The starting design is a 63-residue helical minibinder that the model cannot place reliably on its target, a putative pre-16S rRNA nuclease from the Parcubacteria group.

Target sequence: MKYLGIDYGTKRVGLAVVPEGGTMAFPLYVIVNSSSLVDDIVAICAKERVSTIVIGNSLNNSNEPNPLMKKVIPFADALKDKTGLPIEFMNEAFSSREAMHLQGDNAMNDASAAAIVLQSYLDSIQPDFFESLDDE

Starting binder: MSPWEEAQELVREMVRTGSLRAVKEQYDETREFMRRHMPFSDEDADEIAILVVGYRVLRYLQQ

Predicted complex (target, then binder):
Amino acid sequence: MKYLGIDYGTKRVGLAVVPEGGTMAFPLYVIVNSSSLVDDIVAICAKERVSTIVIGNSLNNSNEPNPLMKKVIPFADALKDKTGLPIEFMNEAFSSREAMHLQGDNAMNDASAAAIVLQSYLDSIQPDFFESLDDE
Amino acid sequence: MSPWEEAQELVREMVRTGSLRAVKEQYDETREFMRRHMPFSDEDADEIAILVVGYRVLRYLQQ
């Protein structure tokens, strides 16, 4: 099973991947959020043979939905319609984008944020990493 | 120092000393993957690996 992680931004969208048979997310691409965004991601899903899409769902400091989700939901619906792939959301109380801003403005920061979102999703369904920390 | 920065410093120490095998292994695998991809320098791969592993540690500590 091969996962694509998406960190949706109003200007840029970060993409990350978990290789088939892998347990770790890696930054992959940063693409422009343009009118062709959905078609661009559909093409990437086909090229990379993605089986599941994970999209970050950031909460603000008050644990309320981020206003960006008004744009993310129609985007996710369009991806599901065109790819036929499962769309999973990863809810986070501490935004990976906010954490990346502390490191400066870098194009690869968006892809790193996508990797963090995707890894957090895997940790939520595969707690092996946390089990190792408990043993140590 | 922010909890985010503290987590990154903790991960660097664990990698340096090898004190937590899971953290060291995660860092090594992430860095190696990044080094194999054309757009990442060794410095970028190190920074990204620390960020990814640091965020996982931060999430764990906030439980």

All structures and binding changes here are computational predictions, not observations. Residues belong to the binder unless marked as the target's, and each mutant is made from and compared with the baseline, the best design so far.

## Mutant 1

Q: Determine whether predicted binding rises after Arg56Gln in helix 3.

A: No, it falls. The change removes a positive charge, but neither design docks reliably, so contacts cannot explain the result. Arg56 stays.

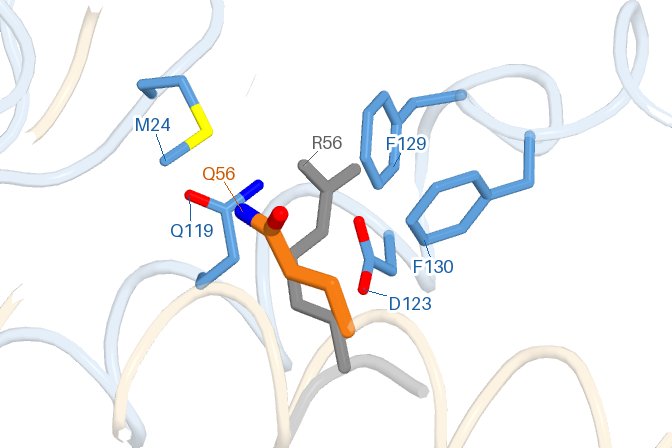
Arg56Gln near target Gln119, Asp123 and Phe129, with the old side chain gray, the new one orange and target residues blue. The close-ups each come from a single predicted structure, whose polar contacts are dashed; the discussion ignores those that don't recur across predictions.

## Mutant 2

Q: Does Leu51Gln in helix 3 disrupt the modelled association with the target?

A: No, it promotes association in the model. The binder now has a defined pose, with Gln51 touching and hydrogen-bonding to target Ser112. Leucine cannot make that bond, so the amide may help position the helix. The change is kept.

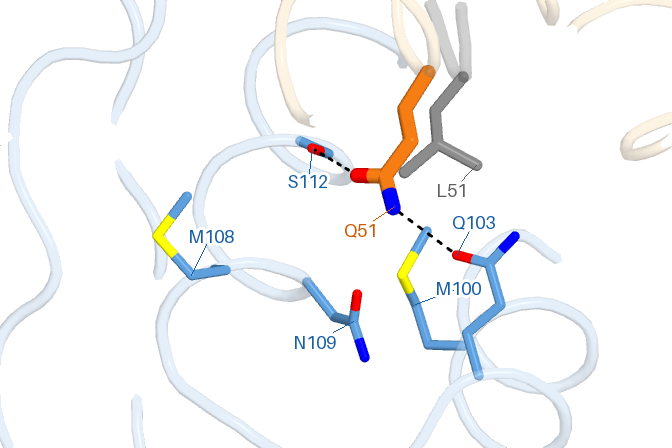
Leu51Gln near target Gln103, Asn109 and Ser112.

## Mutant 3

Q: Up, down or flat: how does Glu29Ser in helix 2 affect computed binding?

A: Up. Glu29 lies against target Met24, whereas Ser29 meets target Phe26. Gln26 gains a hydrogen bond to target Gln119 and Phe33 reaches target Leu28, although Ile48 leaves target Pro27 and Arg56 leaves target Phe130. A small, uncharged residue probably fits this nonpolar patch better. Ser29 joins the baseline.

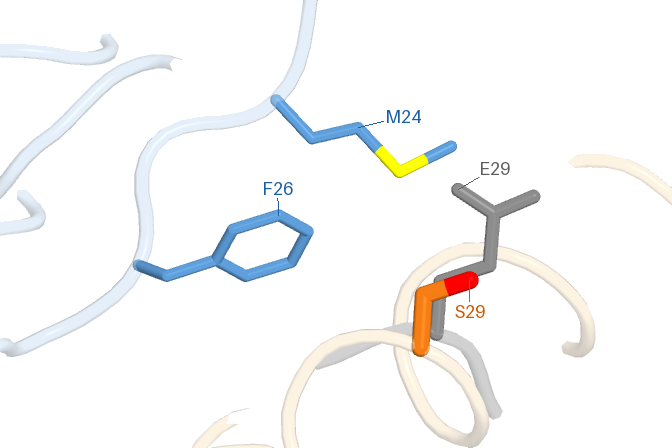
Glu29Ser beside target Met24 and Phe26.

## Mutant 4

Q: Is Met34Val in helix 2 neutral as far as predicted binding goes?

A: No, it is highly beneficial. Both side chains rest on target Pro27, but with valine, Phe40 gains contact with target Ala107 and Ala111. The shorter residue may let the neighboring binder loop settle closer. Val34 is carried forward.

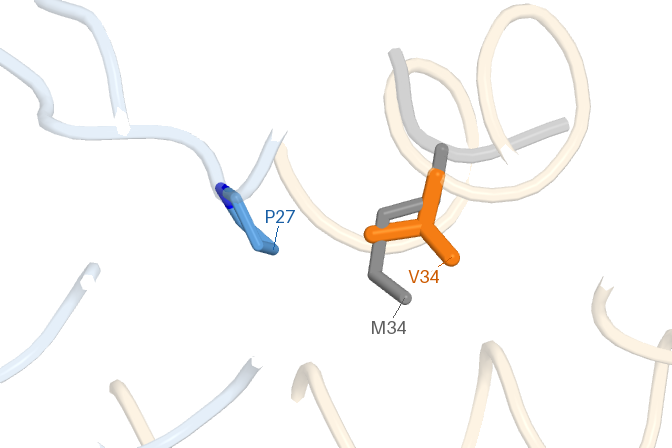
Met34Val beside target Pro27.

## Mutant 5

Q: Determine whether modelled binding rises after Asp44Pro in helix 3.

A: No, it falls sharply. Pro44 loses the aspartate's contact with target Met108, and Phe40 leaves target Ala107, Met108 and Ala111. Proline's constrained backbone may displace the preceding loop, and new contacts elsewhere, such as Trp4 with target Met108, do not compensate. The baseline stands.

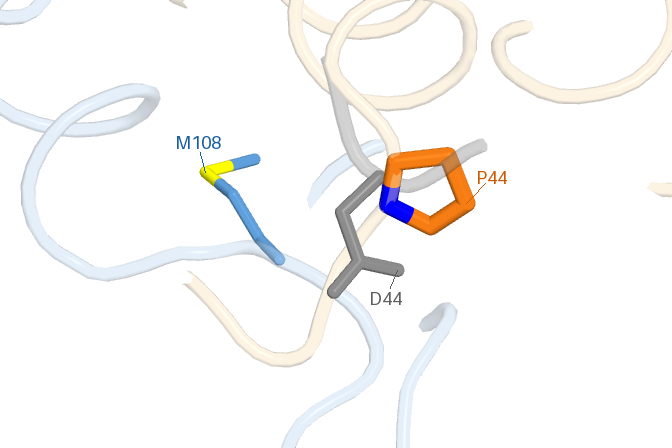
Asp44Pro beside target Met108.

## Mutant 6

Q: Does Gln26Arg in helix 2 disrupt the predicted association?

A: Yes, severely. Arginine still touches target Met24 but loses glutamine's hydrogen bond to target Gln119. Ala22 also leaves target Phe129, and target Ser120 trades contact with Arg59 for a hydrogen bond to Tyr55. The site seems to suit a neutral amide better than a longer, charged group. Gln26 stays.

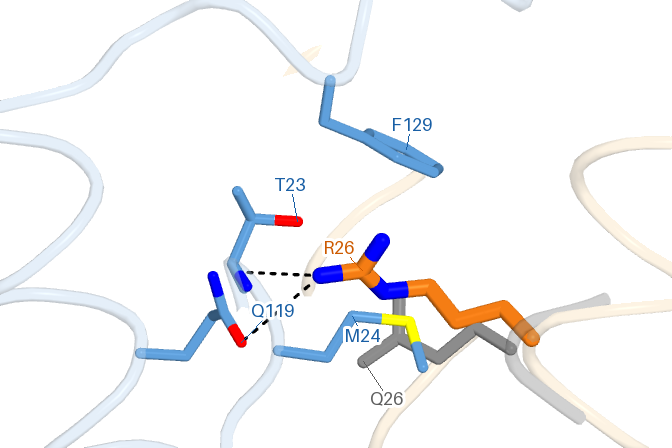
Gln26Arg near target Met24, Gln119 and Phe129.

## Mutant 7

Q: Up, down or flat: how does Arg56Trp affect computed binding?

A: Far down. In the baseline, Arg56 lies against target Gln119 and Phe129 and forms a salt bridge with target Asp123. Tryptophan is bulky and cannot pair charges, which may be why the mutant has no reliable pose. It is discarded.

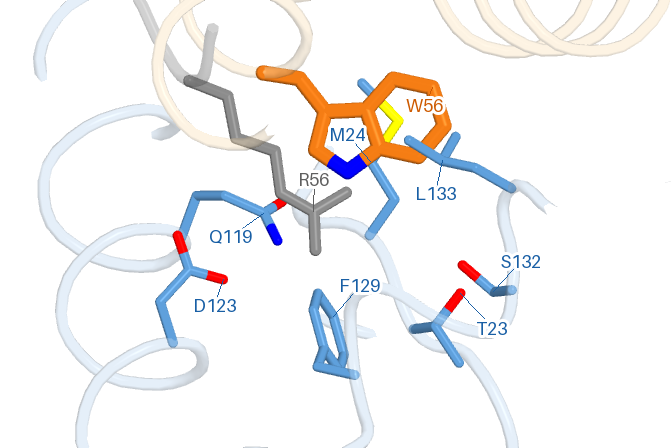
Arg56Trp near target Gln119, Asp123 and Phe129.

## Mutant 8

Q: On the present baseline, is Arg56Gln neutral for predicted binding?

A: No, it is highly detrimental. Glutamine only grazes target Met24 and Gln119, and the salt bridge disappears. Gln26 also loses its bond to target Gln119, and gains such as Ile48 meeting target Pro27 do not compensate. Since a slim replacement fares badly too, the lost charge probably matters. Arg56 stays.

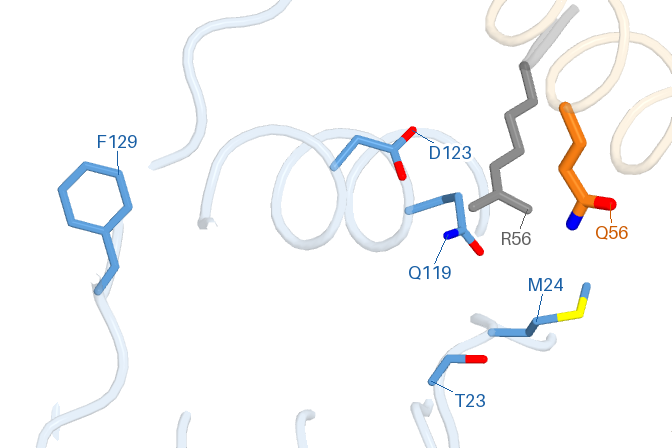
Arg56Gln near target Met24, Gln119 and Asp123.

## Mutant 9

Q: Determine whether computed binding rises after Glu25Lys in helix 2.

A: No, it stays about flat. Glutamate brushes target Met24 and lysine contacts it more fully, but charge seems to matter little at this edge of the interface. The change is not kept.

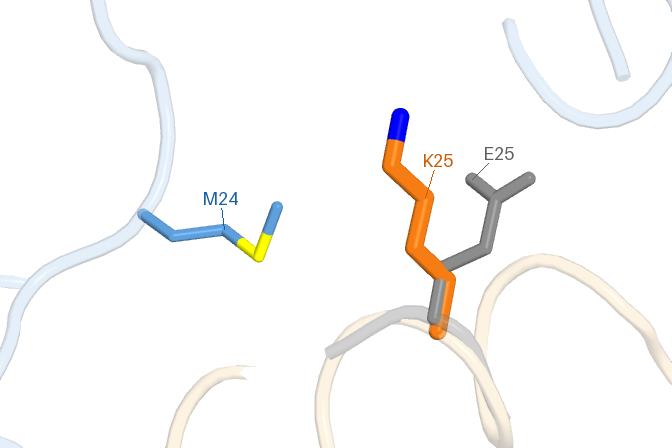
Glu25Lys beside target Met24.

## Mutant 10

Q: Does the loop change Ser19Asn disrupt the modelled association?

A: No, it is essentially unaffected. Serine only skims target Glu136 and asparagine finds no lasting partner, so there is apparently little to lose. Ser19 stays.

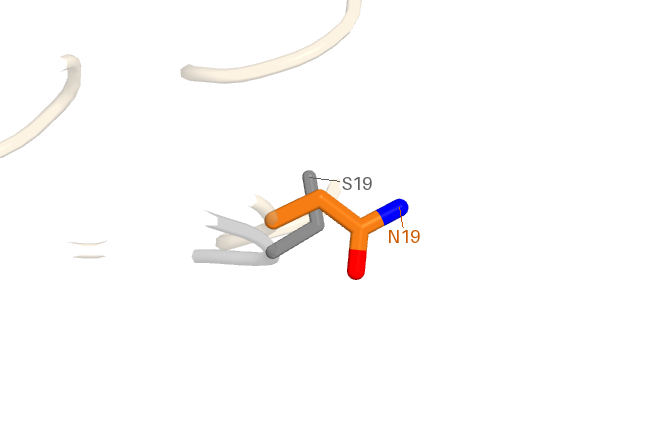
Ser19Asn, with no target residue close enough to be drawn.

## Mutant 11

Q: Up, down or flat: how do the loop changes Met38Val/Gln63Trp affect predicted binding?

A: Down. Met38 spans target Pro27, Leu28, Tyr29 and Ala111, whereas valine scarcely reaches target Leu28. Trp63 meets target Phe130 and Glu131, where glutamine has no stable contact. Losing methionine's reach is a plausible cause, but neither change is tested alone. Both are dropped.

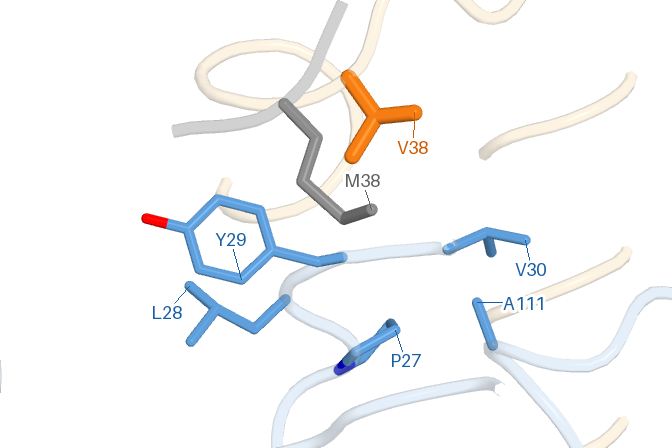
Met38Val near target Pro27, Leu28, Tyr29 and Ala111.

## Mutant 12

Q: Is Tyr55Phe in helix 3 neutral for computed binding?

A: Yes, roughly neutral. Removing the hydroxyl costs a hydrogen bond to target Glu92, while the ring stays on target Ser96 and Ile116 and adds target Met100. Either the bond contributes little or the new packing offsets it. The baseline is unchanged.

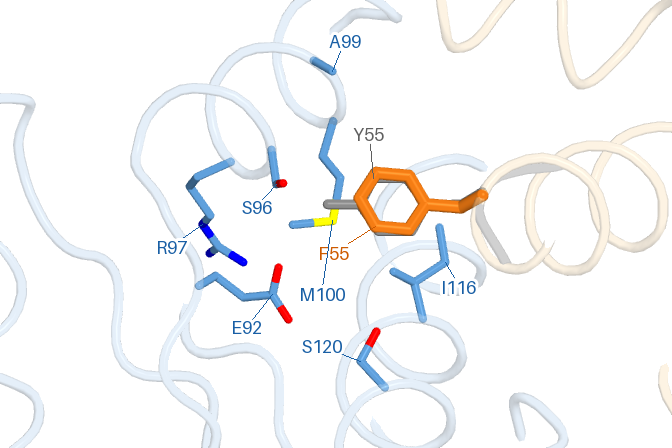
Tyr55Phe near target Glu92, Ser96, Met100 and Ile116.

## Mutant 13

Q: Determine whether predicted binding rises after Asp44Glu/Tyr55Ala in helix 3.

A: Yes, it rises. Glu44 keeps the contact with target Met108, and Ala55 retains target Ile116 while giving up target Glu92 and Ser96. Arg59 gains a salt bridge with target Asp123, which may explain the improvement, though neither change can be credited alone. Both enter the baseline.

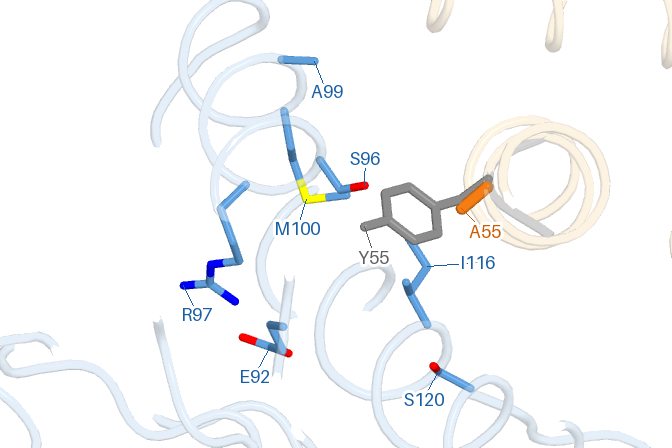
Tyr55Ala near target Glu92, Ser96 and Ile116.

## Mutant 14

Q: Does Phe33Glu/Arg56Gln, in helices 2 and 3, disrupt the modelled association?

A: Yes, severely. Phe33 covers target Val17, Phe26 and Leu28, while glutamate keeps only target Phe26 and brings charge to a nonpolar patch. Gln56 touches target Gln119 and Phe130 but lacks the salt bridge. Gln26 and Thr30 lose interactions too. Both changes may contribute, and neither is kept.

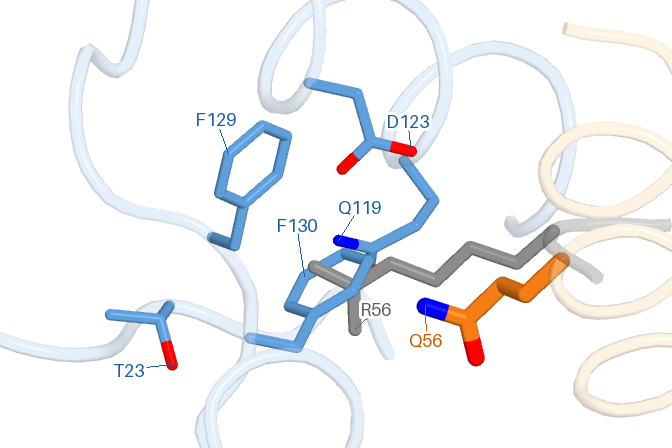
Arg56Gln in the double mutant, near target Gln119, Asp123 and Phe130.

## Mutant 15

Q: Up, down or flat: how does Arg56Gln alone affect this baseline's computed binding?

A: Far down. Glutamine retains contact with target Gln119 and Phe129 and even hydrogen-bonds to target Asp123. A neutral hydrogen bond apparently cannot replace the salt bridge, so Arg56 stays.

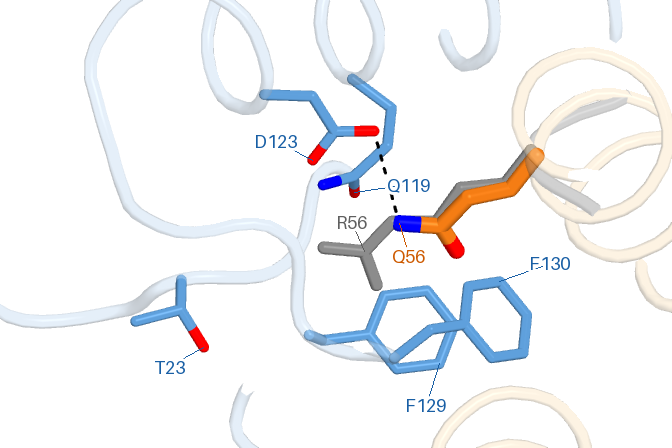
Arg56Gln near target Gln119, Asp123 and Phe129.

## Mutant 16

Q: Is Trp4Tyr in helix 1 neutral for predicted binding?

A: Yes, about neutral. Trp4 touches target Ala99, Met100, Gln103 and Ile116 and hydrogen-bonds to that glutamine, while tyrosine keeps only target Ala99. The contacts do not explain why this costs so little. Trp4 stays.

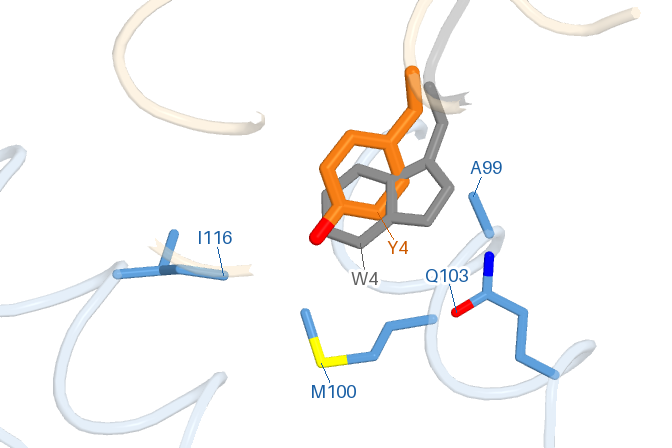
Trp4Tyr near target Ala99, Met100, Gln103 and Ile116.

## Mutant 17

Q: Determine whether modelled binding rises after Trp4Leu.

A: No, it stays about level. Leucine keeps target Ala99 and Met100 but loses the hydrogen bond. Gln51 picks up target Met100, while Met38 leaves target Ala111. Position 4 appears not to need an aromatic ring. The baseline stands.

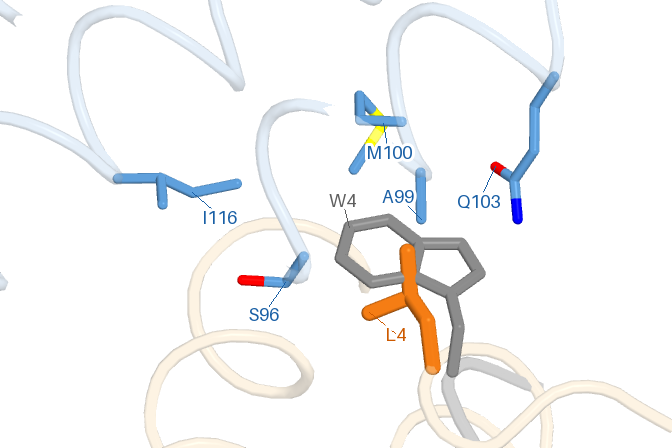
Trp4Leu near target Ala99, Met100 and Gln103.

## What the target wants

The best design is Glu29Ser/Met34Val/Asp44Glu/Leu51Gln/Tyr55Ala. It has a confidently modelled interface and is predicted to bind far better than the start.

Final binder: MSPWEEAQELVREMVRTGSLRAVKEQYDSTREFVRRHMPFSDEEADEIAIQVVGARVLRYLQQ

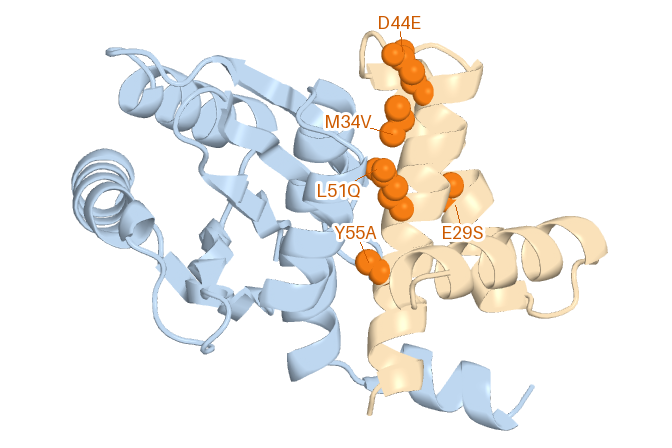
The final complex, with the target pale blue, the binder pale orange and side chains that differ from the start as orange spheres.

The predictions most consistently favor arginine at position 56, paired with target Asp123 and supported by Arg59. They also favor glutamines that hydrogen-bond: Gln26 to target Gln119, and Gln51 to target Gln103, Asn109 and Ser112.

Along target Met24 to Tyr29, they favor small, uncharged Ser29 and compact Val34, and probably the larger nonpolar Phe33 and Met38, which are changed only in double mutants. They also appear to reward keeping Phe40 against target Ala107, Met108 and Ala111. Glu44 and Ala55 are favored as a pair, while positions 4, 19 and 25 tolerate the replacements tried.

The predictions argue against removing the charge at 56, placing arginine at 26 or proline at 44 and, less certainly, adding charge at 33 or shortening the side chain at 38.